Engineer: The target is a DUF2690 domain-containing protein from Cellulomonas sp. JH27-2.

Target sequence: MLTALRALRRPGALAFCIAMALGFTIAGPTSSSYAATCTYTGCSGKDPQSYGCSSGATTVREMSYLQVHLELRYSAKCHASWMRYTKTEIMYNTADNMVFDRYISAGNVGWVHQYSIYLWTGELSGWSKMIGSDATLRVGVWNSTNSSAVGGKTASYSAS

Starting binder sequence: MKLSLEELYMMLKNERKSMLKAVAYYDKVINNDSSSDKAKKEAELMKKNEIEDFKKNWKMISKRTEKRLKIYLKEKGLSPV

Co-folded model of the target and the binder:
């Protein structure tokens, strides 16, 4: 199997191979029976797969826009969230981004795009780094040339 | 529809503005004596990730612009021979 790829800590770089169409080629074998290696704000900025957060995670918000499907994933084990995406085809010729947003109430900052992934990347699936679950979160599709939510956005989510 | 160099520039400009907005907040947390050590550590990580994410996207757009120009020249029937 590609256990060496488990040392990679890059979002979207975890192209699981094969091998046998068994759960071992997915994060499945790292299910909720494995201890998380981070929790809460200690997970912020870390890869959900490498830190044991992806197994047993749930989709708490989701949306679709054109050829892309976005999920806001939550790990109760890690108390952390991330954006996962799938596309039915590679999307060229678009200024749109998949965005994972965090709401900051202090100082009237509001929503910020914590992570952005271009729709025109060569990858059909991938995910962002994590944000600790005490934040108020959403995912969406933005046109970066005019900063508008052209593909929409999910309702906010807070794991309180 | 092909994205113009102006549209790609506007993407980078707007994304830079968004990144700087988040960085400014994290710097306020880092520099606030009332912030806990845990909050400061998270803000440092989130700031680093904002900057790294923007730099990655900048590199991707820069490569895409070069590839897009090559495609455009090919469609016009121009090639270096």
């Amino acid at each position: 199997m590609l256990t060496a790829l488990r040392a990679l800590r890059r979002p979207g770089a975890l192209a699981f191979c094969i091998a046998m169409a068994l759960g071992f080629t997915i994060a499945g074998p790292t299910s909720s029976s494995y201890a998380a290696t981070c929790t809460y704000t200690g997970c912020s900025g870390k890869d959900p797969q490498s830190y044991g957060c992806s197994s047993g995670a749930t989709t708490v918000r989701e949306m679709s826009y054109l050829q892309v499907h976005l999920e806001l994933r939550y790990s109760a084990k890690c108390h952390a969230s991330w954006m996962r995406y799938t596309k039915t085809e590679i999307m060229y010729n678009t200024a749109d981004n998949m965005v994972f947003d965090r709401y900051i109430s202090a100082g009237n900052v509001g929503w910020v795009h914590q992570y952005s992934i271009y729709l025109w990347t060569g990858e059909l699936s991938g995910w962002s780094k994590m944000i600790g679950s005490d934040a108020t979160l959403r995912v969406g599709v933005w046109n970066s040339t005019n900063s508008s939510a052209v593909g929409g956005k999910t309702a906010s989510y807070s794991a309180s | 529809m092909k994205l113009s160099l102006e549209e790609l520039y506007m993407m980078l400009k707007n994304e830079r503005k968004s990144m700087l907005k988040a960085v400014a907040y994290y710097d306020k947390v880092i520099n606030n004596d009332s912030s806990s050590d845990k909050a400061k550590k998270e803000a440092e990580l989130m700031k680093k990730n904002e900057i790294e994410d923007f730099k990655k996207n900048w590199k991707m757009i820069s490569k895409r612009t070069e590839k897009r120009l090559k495609i455009y020249l090919k469609e016009k029937g121009l090639s270096p021979v």

Analyst: Every structure and binding change here is computed, and none is measured.

Engineer: Would ordering Glu7→Thr with Met10→Lys give me a better binder than I have now?

Analyst: Yes, a better binder is predicted. Both positions lie in the binder's first helix, by the target's loop residue Thr145. Position 7 grazes it before and after, and Lys10 rests against it as methionine did. Elsewhere, binder Lys2 reaches target Asn93, and the backbone of binder Met46 hydrogen-bonds to target Gln114. The local contacts don't explain the gain, and neither mutation can be credited alone. This variant becomes the reference.

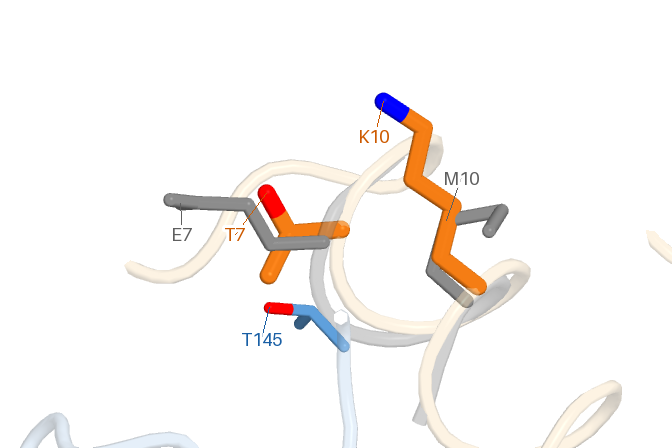
Glu7→Thr and Met10→Lys near target Thr145, with old side chains in gray, new ones in orange and target residues in blue. Here and below, any dashes link polar atoms that lie close in one sampled model; the text follows the consensus of the predictions, so the two can differ.

Engineer: What happens to binding when the binder carries Asn49→Leu?

Analyst: Predicted binding improves greatly. Asn49, in the second helix, lay against target Tyr115 and hydrogen-bonded to it. Leucine instead packs on the target's loop at Ser44 and Gly45. Glycine leaves its backbone exposed, so a nonpolar side chain may fit closely there, with no polar group to strip of water. Binder Lys56 also gains a hydrogen bond to the backbone of target Ser116, and binder Met60 meets target Thr121. Leu49 joins the reference.

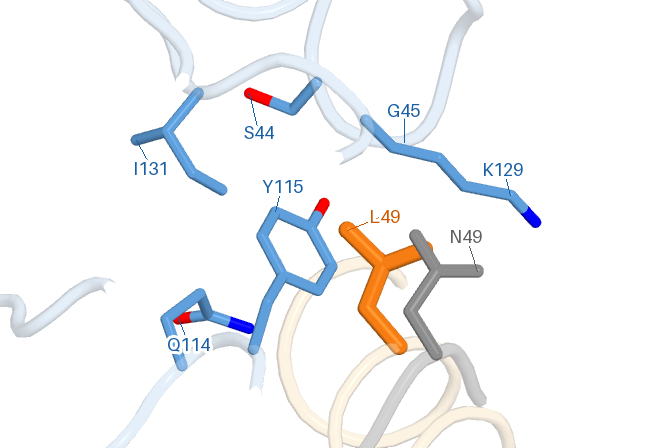
Asn49→Leu with target Ser44, Gly45 and Tyr115.

Engineer: Tell me whether the variant with Glu42→Ile and Leu49→Lys gains or loses affinity.

Analyst: It loses a great deal of predicted affinity. In the reference, these second-helix residues touch target Thr41 and the Ser44–Gly45 loop, respectively. The variant has no reliable pose, so its contacts are unknown. Putting a charge where leucine fitted is a plausible cause, but the lost glutamate could matter too.

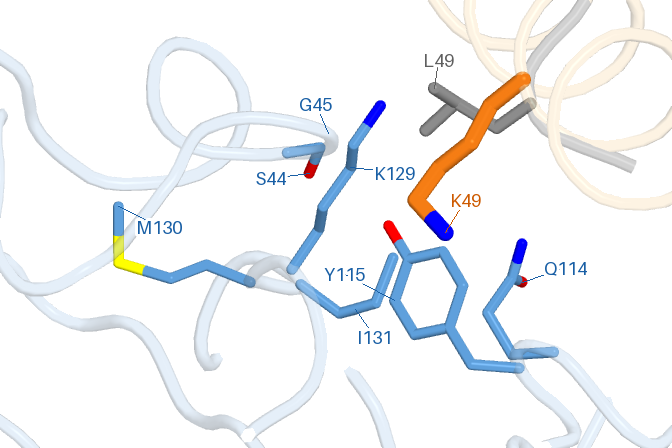
Leu49→Lys laid onto the reference pose, near target Ser44, Gly45 and Tyr115.

Engineer: Would Glu42→Gln with Arg64→Thr give me a better binder?

Analyst: No, it is predicted to be much worse. Gln42 only brushes target Thr41 and Arg102. Arg64, further along the second helix, packed on target Trp120 and hydrogen-bonded to Asn93 and the Tyr92 backbone, while the short threonine makes no lasting contact. The binder shifts, and its Ile61 leaves target Tyr118 and Trp120. Either mutation could be responsible.

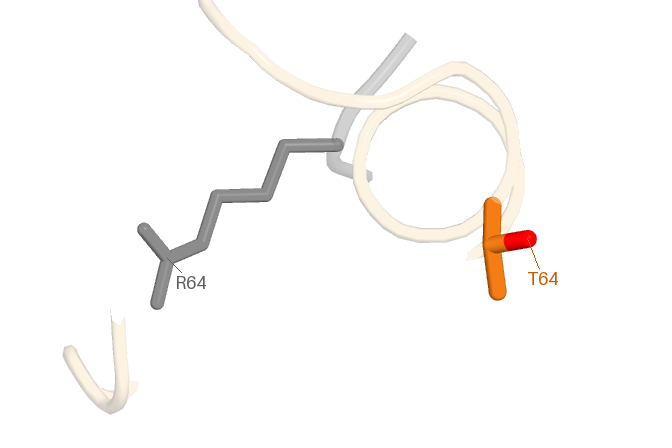
Arg64→Thr with the old binder laid onto the new pose, where no target residue is close enough to draw.

Engineer: What happens to binding with Met11→Tyr and Glu42→Leu?

Analyst: Predicted binding deteriorates sharply, and no dependable pose emerges. Met11, in the first helix, nestled among target Ala95, Tyr118 and Ser144, where a rigid ring may not fit as a flexible chain does. But this is also another variant that replaces Glu42, so the blame can't be assigned.

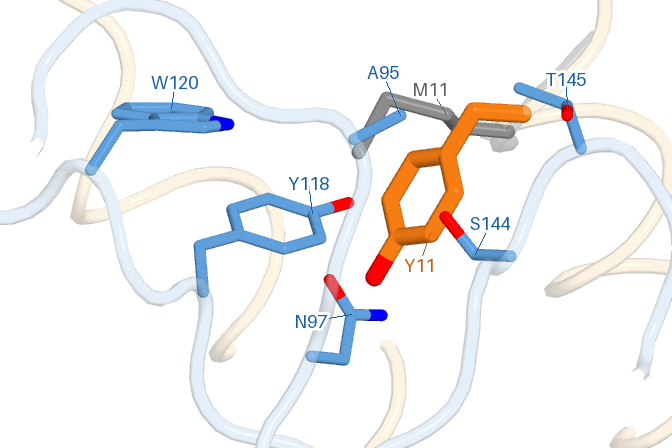
Met11→Tyr laid onto the reference pose, among target Ala95, Tyr118, Trp120 and Ser144.

Engineer: Does the Ile61→Tyr variant gain or lose affinity?

Analyst: It loses predicted affinity. Tyrosine packs on the same target rings as isoleucine, Tyr118 and Trp120, while the neighboring binder Met60 loses target Thr121. I infer that this spot on the second helix suits a compact nonpolar side chain, and that extra bulk disturbs the fit.

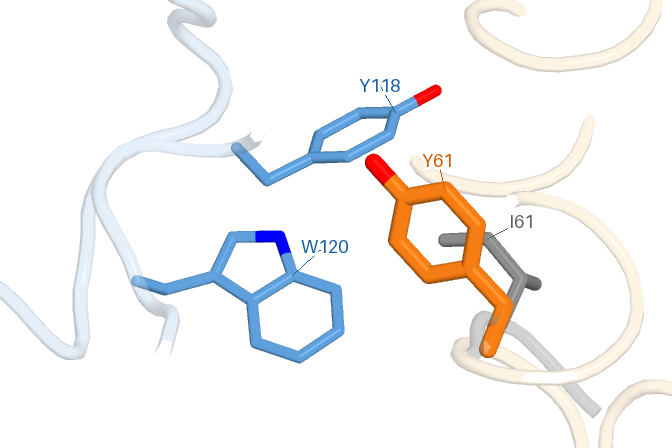
Ile61→Tyr beside target Tyr118 and Trp120.

Engineer: Would ordering Asn57→Lys give me a better binder?

Analyst: No, a worse one is expected. Asn57, in the second helix, sat against target Tyr118. Lysine keeps that contact and adds packing and a hydrogen bond with target Ser116. However, binder Lys56 loses its bond to the Ser116 backbone, and binder Met60 loses target Thr121. The new bond seems to come at its neighbors' expense.

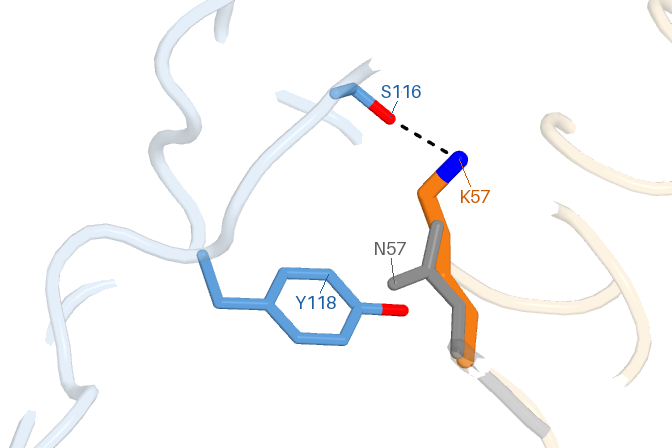
Asn57→Lys beside target Ser116 and Tyr118.

Engineer: What happens to binding with Lys21→Asp and Arg64→Lys?

Analyst: Binding probably stays level, by the prediction. Lys21, in the first helix, lay on target Val109 and hydrogen-bonded to the backbones of Val109 and Trp111. Neither Asp21 nor Lys64 holds a steady contact. Meanwhile, binder Met1 settles on target Trp120, and binder Lys2 packs on target Tyr92 with a backbone hydrogen bond. The binder's N-terminus may be compensating where Arg64 used to bind. The reference stays as it is.

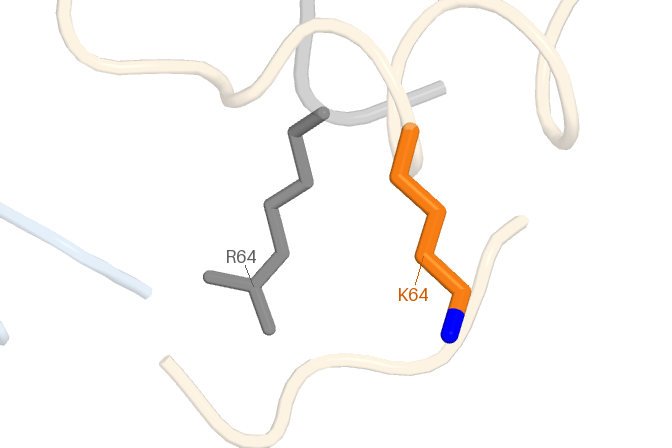
Arg64→Lys with the old binder laid onto the new pose, where no target residue is near enough to show.

Engineer: Tell me whether Glu50→Met with Asn57→Asp gains or loses affinity.

Analyst: It is predicted to lose affinity. Glu50, in the second helix, only skimmed the target strand from Val112 to Gln114, whereas methionine packs on both those residues. Asp57 stays on target Tyr118 and hydrogen-bonds to Ser116, and binder Glu42 gains a salt bridge with target Arg102. Yet binder Lys56 and Met60 suffer the same losses as with Lys57, and binder Arg64 releases the target's Tyr92 backbone. That resemblance suggests position 57, without isolating it.

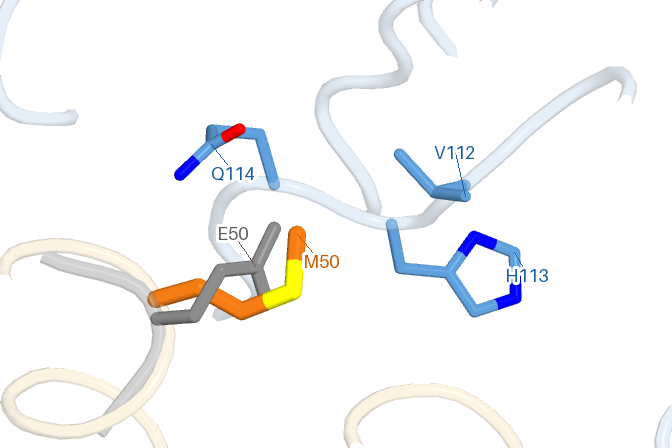
Glu50→Met along target Val112, His113 and Gln114.

Engineer: Would Leu49→Asn with Asn57→His give me a better binder?

Analyst: No, the prediction is a far worse binder. The restored Asn49 gives up leucine's packing and makes only glancing contact with target Gly45, Tyr115 and Lys129. His57 packs on target Ser116 and Tyr118 and bonds to the Ser116 backbone, while binder Ala22 loses target Val112. Undoing the earlier gain at position 49 likely explains much of the drop, though histidine may contribute.

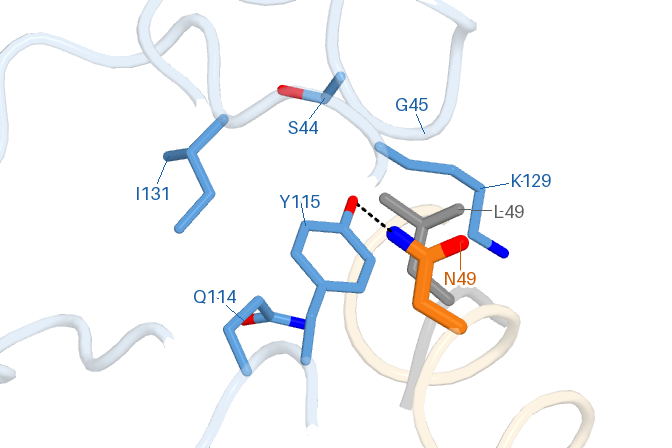
Leu49→Asn with target Ser44, Gly45, Tyr115 and Lys129.

Engineer: What happens to binding with Asp53→Ile and Asn57→Tyr?

Analyst: It is expected to deteriorate severely, and the pose is too uncertain to read. Asp53, a helical turn from Asn57, packed on target Tyr115 and hydrogen-bonded to the Ser116 backbone. Isoleucine's side chain can't make that bond, and tyrosine adds bulk beside target Tyr118. Either change could spoil the fit.

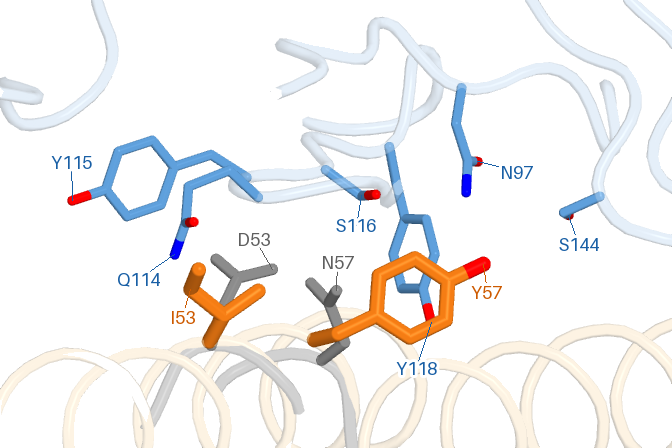
Asp53→Ile and Asn57→Tyr laid onto the reference pose, near target Tyr115, Ser116 and Tyr118.

Engineer: Does the variant with Glu15→Tyr and Arg64→Leu gain or lose affinity?

Analyst: It loses heavily in predicted affinity. Glu15, in the first helix, hydrogen-bonded to target Asn97 and Tyr118 and packed on the latter. Tyrosine just skims Ser116 and Tyr118. Leu64 still touches target Trp120 but can't supply arginine's hydrogen bonds. Polar anchoring is lost at both sites, which may explain the drop.

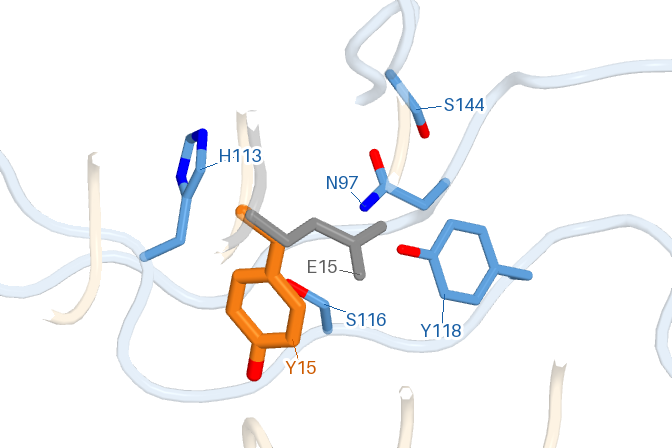
Glu15→Tyr near target Asn97, Ser116 and Tyr118.

Engineer: Would ordering Glu15→Trp with Asn57→Tyr give me a better binder?

Analyst: No, it is modelled as much worse. Trp15 lies on target His113 and Ser116, without glutamate's hydrogen bonds. Tyr57 stays on target Tyr118 and picks up a bond to Asn97, but binder Lys56 and Arg64 lose their bonds to the target's backbone, and binder Met60 leaves target Trp120. Large rings seem poor substitutes for these polar residues, though their effects aren't separated.

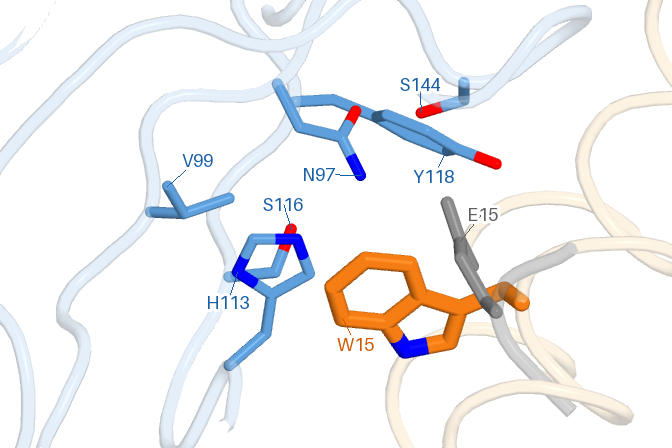
Glu15→Trp near target Asn97, His113, Ser116 and Tyr118.

Engineer: What happens to binding with Tyr25→Gly and Arg68→Gln?

Analyst: Predicted binding improves. Tyr25, in the first helix, covered target Ile104, Ala106 and Val109, and glycine hardly reaches that patch. Position 68, in the second helix, has no steady contact either way. Binder Lys21 now packs on target Val112, and binder Tyr26 lies against target Arg102, moving its hydrogen bond from there to Gln114. Removing the ring may let its neighbors settle, but Gln68 could act indirectly. The Lys56 bond to target Ser116 and the Met60 contact with target Thr121 disappear here too, so neither appears essential. This becomes the reference.

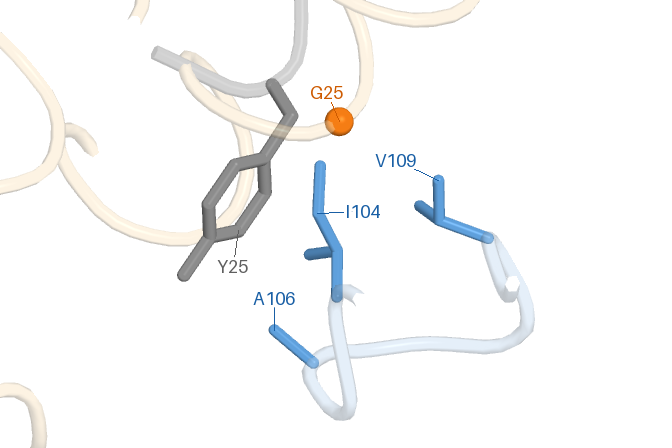
Tyr25→Gly beside target Ile104, Ala106 and Val109.

Engineer: Tell me whether Leu45→Gly gains or loses affinity.

Analyst: Neither; predicted affinity is about unchanged. Leu45, in the second helix, only grazed target Thr41 and Ser44, so there was apparently little to lose when glycine dropped those contacts. The reference keeps leucine.

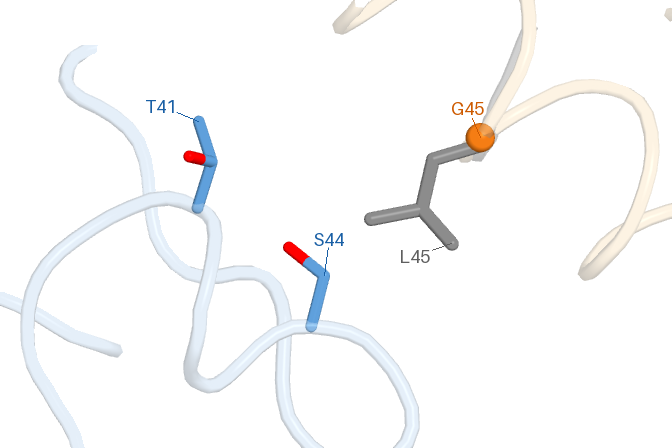
Leu45→Gly near target Thr41 and Ser44.

Engineer: Which design is best overall?

Analyst: The one carrying Glu7→Thr, Met10→Lys, Tyr25→Gly, Asn49→Leu and Arg68→Gln. It is predicted to bind far better than the starting design, with a confidently modelled interface.

Final sequence: MKLSLETLYKMLKNERKSMLKAVAGYDKVINNDSSSDKAKKEAELMKKLEIEDFKKNWKMISKRTEKQLKIYLKEKGLSPV

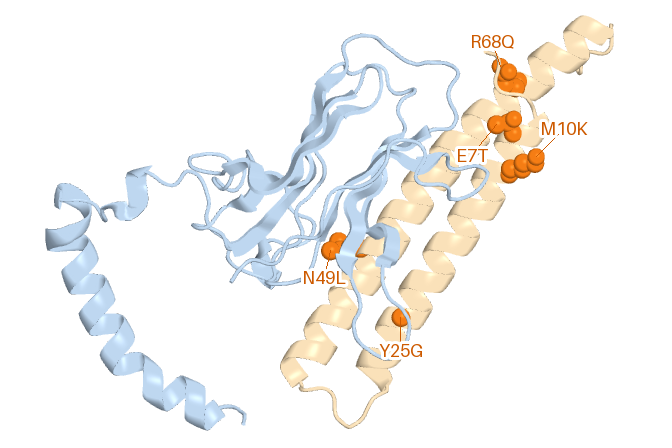
The final complex, with the target in pale blue, the binder in pale orange and side chains that differ from the start as orange spheres.

Engineer: What does this target want from a binder?

Analyst: The predictions most clearly favor leucine at binder position 49, against the target's Ser44–Gly45 loop. They also favor nonpolar packing on target Tyr118 and Trp120, supplied by binder Met11, Met60 and a compact Ile61.

Around that patch, they favor keeping the binder's polar residues: Glu15 bonding to target Tyr118, Asp53 to the Ser116 backbone, and Asn57 resting on Tyr118. Binder Glu42 pairs with target Arg102 in the final model, and every variant replacing it fares badly, though always alongside another mutation. Binder Arg64 bonds to target Tyr92 and Asn93, but one variant manages without it. Binder Tyr26 and Met46 cover target Arg102 and Gln114, while positions 25 and 45 tolerate glycine.

The predictions argue against a polar residue at 49, tyrosine at 61 and lysine at 57, and, less directly, against aromatic rings at 11, 15 or 57. An added contact is no assurance of better predicted binding, because neighboring residues can lose theirs.